Biochemist: The site on this Actinomycetota thioredoxin features a tryptophan just ahead of the Cys-Gly-Pro-Cys motif. The target sequence is: MTSAGGAGGTVVRCPHCGTNNRVRPNATGTPRCAKCHQPLPWVVSADQATFQAETTSSVPVIVDFWAPWCGPCRMISPVLEKLAERYAGRLKVVKVNVDENQQLAQRYQAMSIPLLVLIEDGKEVDRQVGAVPQARLVDWIEPRLRPATGADAAGHNHS

The starting design, a 79-residue minibinder, is: GLEELKEEFLEYERVYREWKKRNPEPFSKPAIFFNTFRNTLNALLDDGGFVLSEEDMEIEKKKMREEMAEMRAEIEARR

Structural biologist: That tryptophan is the target's Trp69, and the site extends across Pro72, Arg74 and Met75 to a loop bearing Met111, Ser112 and Ile113. All structures and binding effects here are inferred by computation, not observed.

Biochemist: The first round changes the binder's second helix with Ile32Phe/Phe33Trp. Ile32 rests on the target's Met111, and Phe33 on Trp69. What happens?

Structural biologist: Computed binding goes down, so the start remains the baseline. Phe32 reaches target residues Val98 and Ala110 through Ile113, while Trp33 stays on Trp69. Two enlarged neighbors may be too bulky, despite the added contacts.

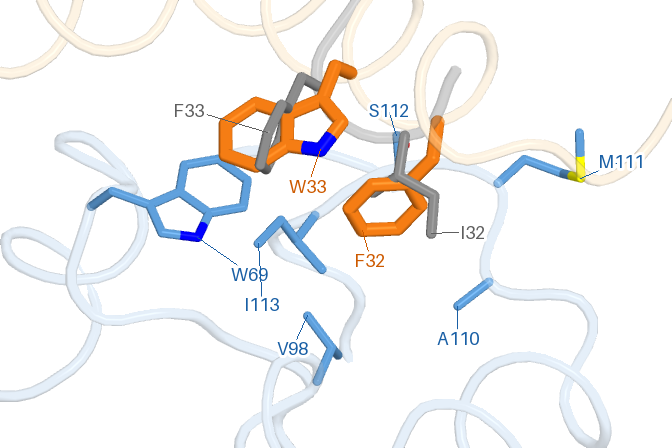
Ile32Phe/Phe33Trp near the target's Trp69 and Met111, with old side chains gray, new ones orange and target residues blue. Each close-up shows one of several predicted models, with close polar atoms joined by dashes; the text goes by what most predictions agree on, which may be fewer bonds.

Biochemist: What about Phe33Met/Asp56Gln? Phe33 lies against Trp69, and Asp56, in the binder's third helix, forms a salt bridge with the target's Arg74.

Structural biologist: That is a predicted gain, and both changes enter the baseline. Met33 keeps the Trp69 contact, and Gln56 grazes Met75. The binder's Lys29 now pairs with the target's Asp99, and Ile32 reaches Trp69. Flexible methionine may let its neighbors settle around the ring, though this round cannot apportion credit.

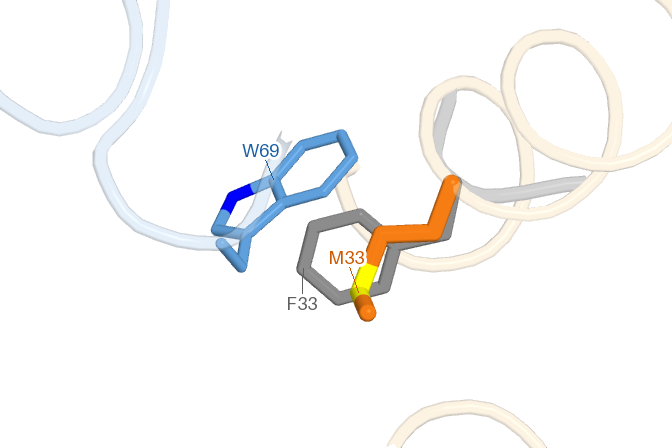
Phe33Met beside the target's Trp69.

Biochemist: Next is Lys29His/Asn39Leu/Lys63Tyr. Both lysines touch Trp69, Lys29 also pairs with Asp99, and Asn39 hydrogen-bonds to the target's Ser112.

Structural biologist: Predicted affinity holds about level, and the baseline stays. His29 hydrogen-bonds to Asp99, Leu39 only brushes Ser112 and Val129, and Tyr63 lies on Trp69. Removing a positive charge near Arg74 may offset the lost polar contacts.

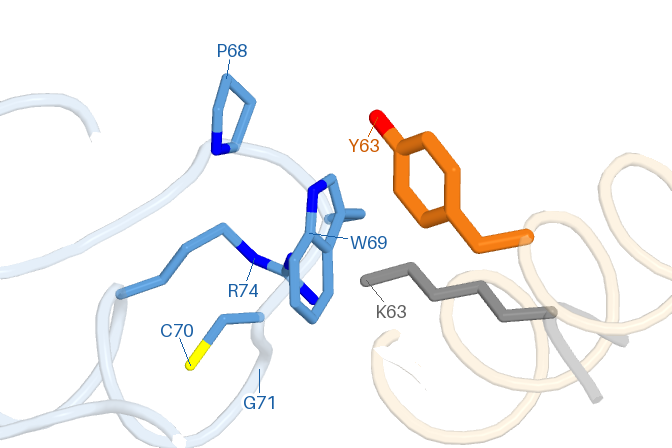
Lys63Tyr near the target's Trp69 and Arg74.

Biochemist: And Glu25Asp/Ala31His/Glu67Leu? Binder Ala31 skims Met111, while neither glutamate has a lasting target contact.

Structural biologist: This is expected to be a stronger binder, and all three are carried forward. None of the new side chains engages the target steadily, so the contacts don't explain it.

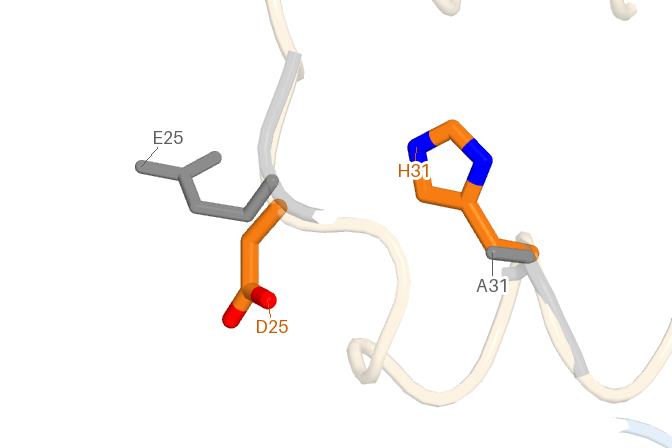
Ala31His and Glu25Asp, with no target residue close enough to show.

Biochemist: Ala43, in the second helix, just grazes the target's Ala131. What does Ala43Met do?

Structural biologist: Predicted affinity falls, so alanine stays. Met43 settles against Gly130 and Ala131, but perhaps this spot has too little room to take a long side chain comfortably.

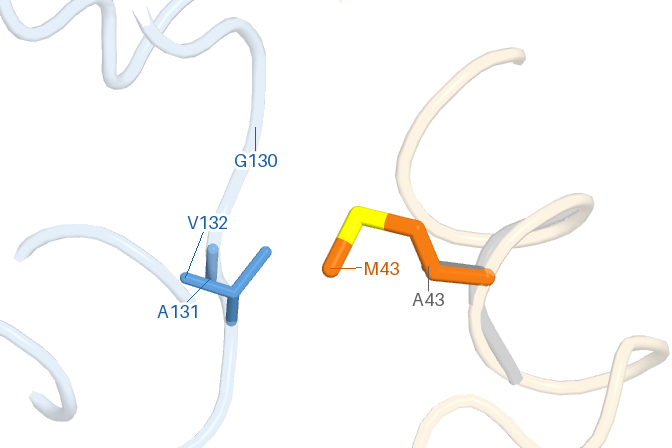
Ala43Met beside the target's Gly130, Ala131 and Val132.

Biochemist: How about Val51Lys? The valine, in the loop after that helix, brushes Met75.

Structural biologist: Computed binding is essentially unchanged, and valine is kept. Lysine makes the same glancing contact, probably leaving its charge in solvent.

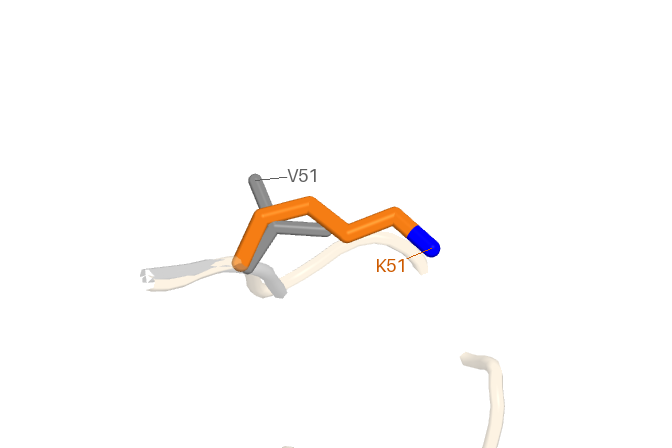
Val51Lys, with no target residue near enough to draw.

Biochemist: In the same loop, Gly49 lightly touches the target's Pro133. And with Gly49Asp?

Structural biologist: A predicted loss, so glycine remains. Asp49 lies against Pro133, which offers its charge no partner. The loop may also need glycine's backbone freedom.

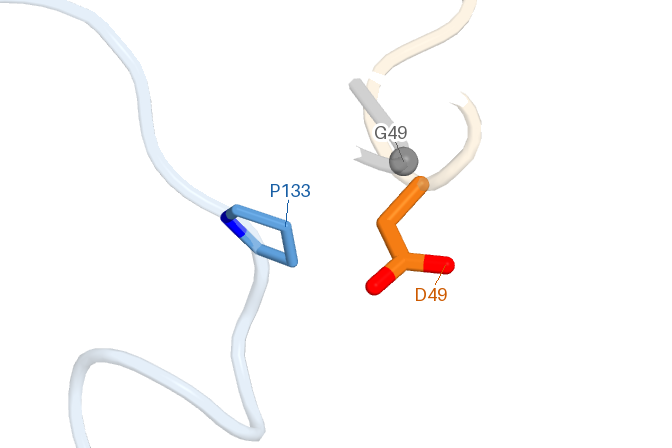
Gly49Asp next to the target's Pro133.

Biochemist: Then Lys29Asn/Gly49Val, replacing the lysine on Trp69 and Asp99 and the glycine near Pro133?

Structural biologist: The calculation strongly disfavors it, and the baseline holds. Asn29 touches the target's Gln102 instead, Val49 has no steady partner, and the binder's Phe50 leaves Ala131. The missing salt bridge and a stiffer loop could both contribute.

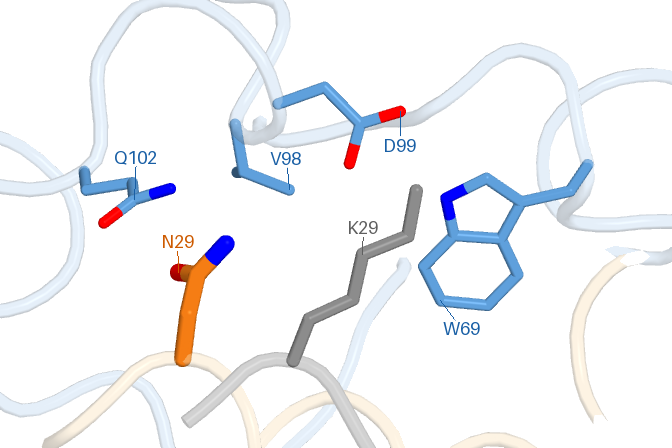
Lys29Asn with the target's Trp69, Val98, Asp99 and Gln102.

Biochemist: What of Ile32Val/Met33Trp? Both original residues contact Trp69, and Ile32 also meets Met111.

Structural biologist: Computed binding drops sharply, so neither is kept. The replacements retain those partners, but Lys29 loses its salt bridge and Phe50 slips off Pro72. Tryptophan at 33 has now accompanied two predicted losses, suggesting crowding, though position 32 changes both times.

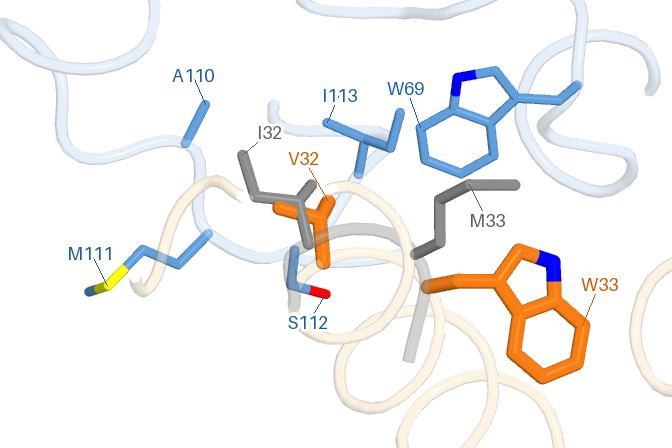
Ile32Val/Met33Trp facing the target's Trp69 and Met111.

Biochemist: Suppose the changes are Ile32Val/Phe50Gln. Ile32 spans Trp69 and Met111, while Phe50 covers Pro72, Met75 and Ala131.

Structural biologist: That is expected to be a much weaker binder, and it is set aside. Val32 keeps both partners, but Gln50 holds none. Uncovering that hydrophobic patch is the likelier cause, although valine may share the blame.

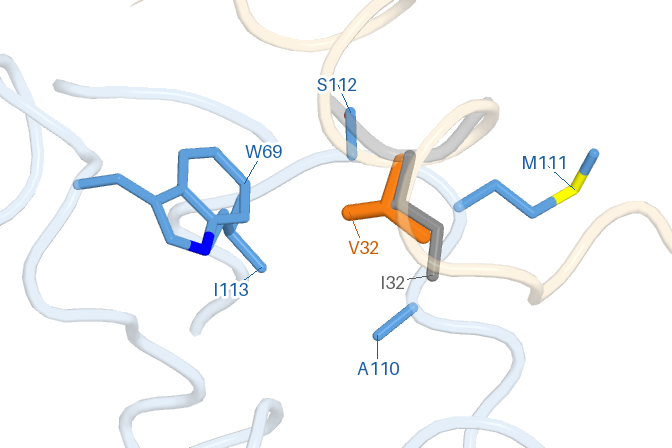
Ile32Val near the target's Trp69 and Met111.

Biochemist: Now Phe27Leu/Glu60His. Phe27, in a binder loop, rests on the target's Gln106 and Met111; Glu60, in the third helix, skims Gly71 and Pro72.

Structural biologist: Predicted affinity falls steeply, leaving the baseline in place. Leu27 keeps only Gln106, His60 brushes Trp69 and Gly71, and Lys29 comes off Trp69. Leucine may be too small to cover Met111, but its effect isn't isolated.

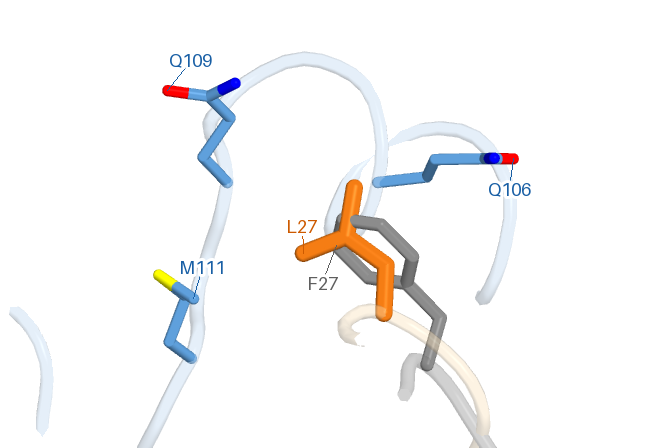
Phe27Leu with the target's Gln106, Gln109 and Met111.

Biochemist: And Met33Phe/Gly48Lys/Leu52Tyr? Met33 sits on Trp69, and in the loop Gly48 grazes Pro133 while Leu52 meets Met75.

Structural biologist: A large predicted loss, so none is adopted. Phe33 and Tyr52 keep the same partners, and Lys48 finds no stable one. Rigid rings may fit less well, or the loop may miss its glycine.

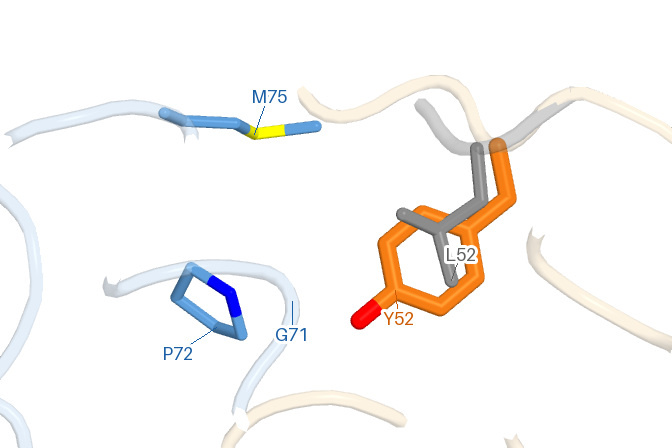
Leu52Tyr near the target's Gly71, Pro72 and Met75, with the old binder overlaid on the new pose.

Biochemist: What follows from Phe50Asn/Gln56Met? Phe50 lies across Pro72, Met75 and Ala131, and Gln56 now rests on Met75.

Structural biologist: Computed binding goes far down, and the baseline stands. Met56 contacts Arg74 and Met75, but Asn50 disengages, as glutamine did. That again suggests the patch needs hydrophobic cover, though neither polar replacement comes alone.

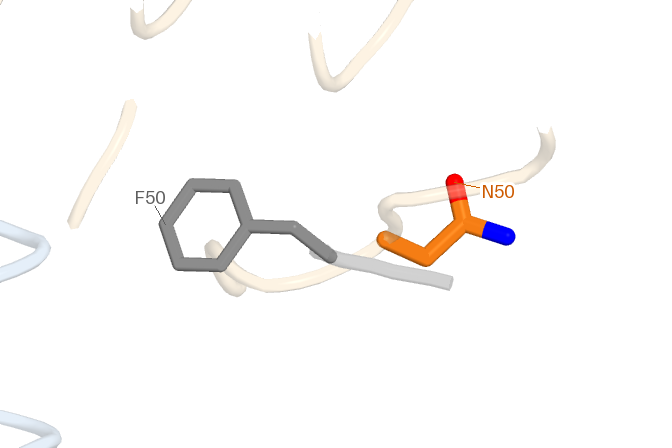
Phe50Asn, with the old binder overlaid on the new pose and no target residue close enough to show.

Biochemist: Consider Lys29Leu/Gly49Asp/Val51Lys. Lys29 engages Trp69 and Asp99, while Gly49 and Val51 brush Pro133 and Met75, respectively.

Structural biologist: It is heavily disfavored by the calculation and is dropped. Leu29 only skims Val98, Asp99 and Gln102, Asp49 has no steady contact, and Lys51 still grazes Met75. The predicted loss exceeds that of Gly49Asp alone, and Val51Lys alone is neutral, so losing Lys29's pairing probably adds to it.

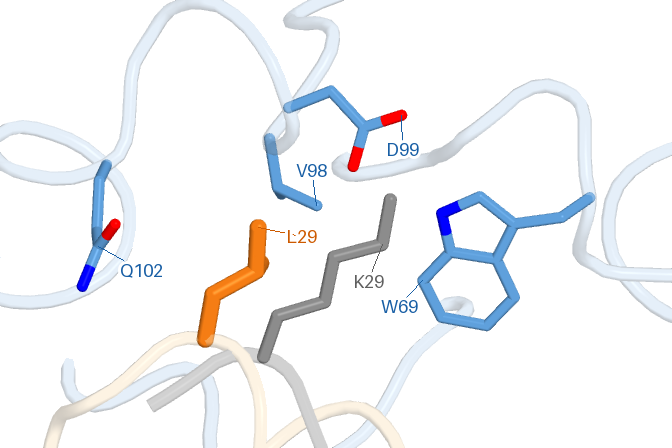
Lys29Leu among the target's Trp69, Val98, Asp99 and Gln102.

Biochemist: What does Gln56Asp do by itself? It swaps the glutamine on Met75 for the starting residue.

Structural biologist: Predicted affinity falls a long way, so glutamine stays. Asp56 touches Gly71 and restores the Arg74 salt bridge, but leaves Met75, while Lys29 loses Trp69. The bridge may not repay the cost of stripping water from aspartate, or it may draw the binder into a poorer position.

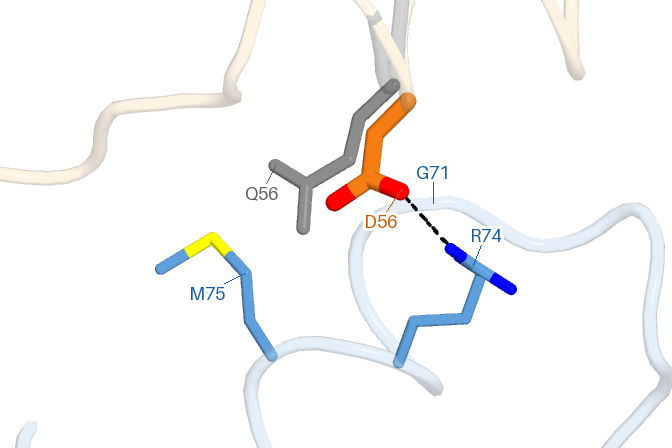
Gln56Asp near the target's Gly71, Arg74 and Met75, with the old binder overlaid on the new pose.

Biochemist: And Leu52Met, where the loop's leucine leans on Met75?

Structural biologist: Computed binding goes up, and this becomes the baseline. Met52 touches Pro72 as well as Met75. Its longer, unbranched chain probably follows this nonpolar surface more closely.

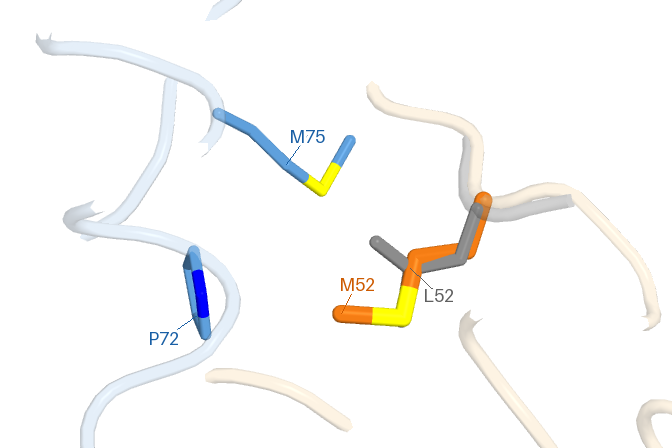
Leu52Met against the target's Pro72 and Met75.

Biochemist: Next door, Val51 still only grazes Met75. How does Val51Leu fare?

Structural biologist: It is expected to be a weaker binder, so valine stays. Leu51 makes the same light contact, and Phe27 gains the target's Gln109. The contacts don't account for the result.

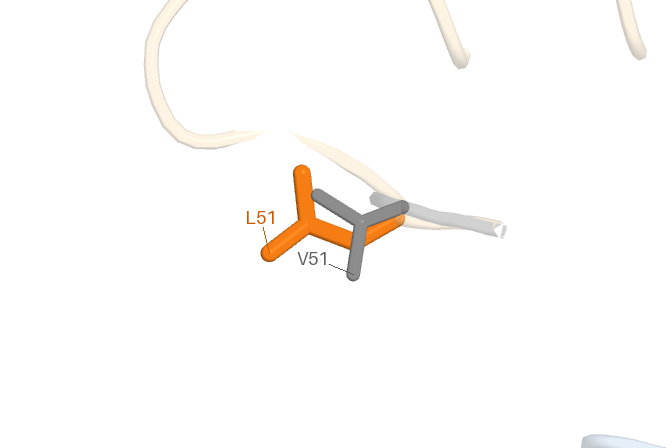
Val51Leu, with no target residue within drawing range.

Biochemist: Which design is best overall?

Structural biologist: The one carrying Glu25Asp/Ala31His/Phe33Met/Leu52Met/Asp56Gln/Glu67Leu. It is expected to be a far stronger binder than the start, and its interface is modelled with confidence. Its sequence is: GLEELKEEFLEYERVYREWKKRNPDPFSKPHIMFNTFRNTLNALLDDGGFVMSEEQMEIEKKKMRELMAEMRAEIEARR

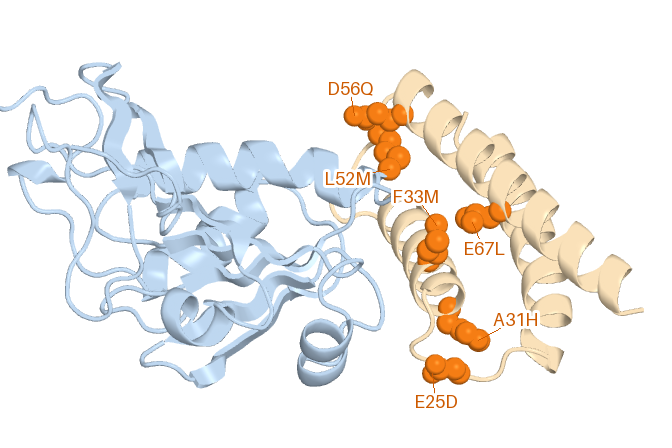
The final complex, with the target pale blue, the binder pale orange and side chains that differ from the start as orange spheres.

Biochemist: So what does this target want from a binder?

Structural biologist: The predictions favor nonpolar cover in two areas. In one, the binder's Ile32, Met33 and Thr36 surround the target's Trp69, Phe27 joins Ile32 on Met111, and Lys29 supplies a positive charge for Asp99. In the other, aromatic Phe50 and flexible Met52 cover Pro72, Met75 and Ala131 between them, with Thr40 on Pro72 and neutral Gln56 on Met75. Binder Asn35 and Thr36 hydrogen-bond to the backbone of Met111 and Ile113, and Asn39 to Ser112, though none of the three is varied alone.

Single changes argue against aspartate at binder positions 49 and 56, methionine at 43 and leucine at 51. Combined changes suggest, less firmly, avoiding tryptophan at 33, polar residues at 50, a smaller residue at 27 and an Asp99 left without a partner. An extra contact or salt bridge does not by itself bring a predicted gain.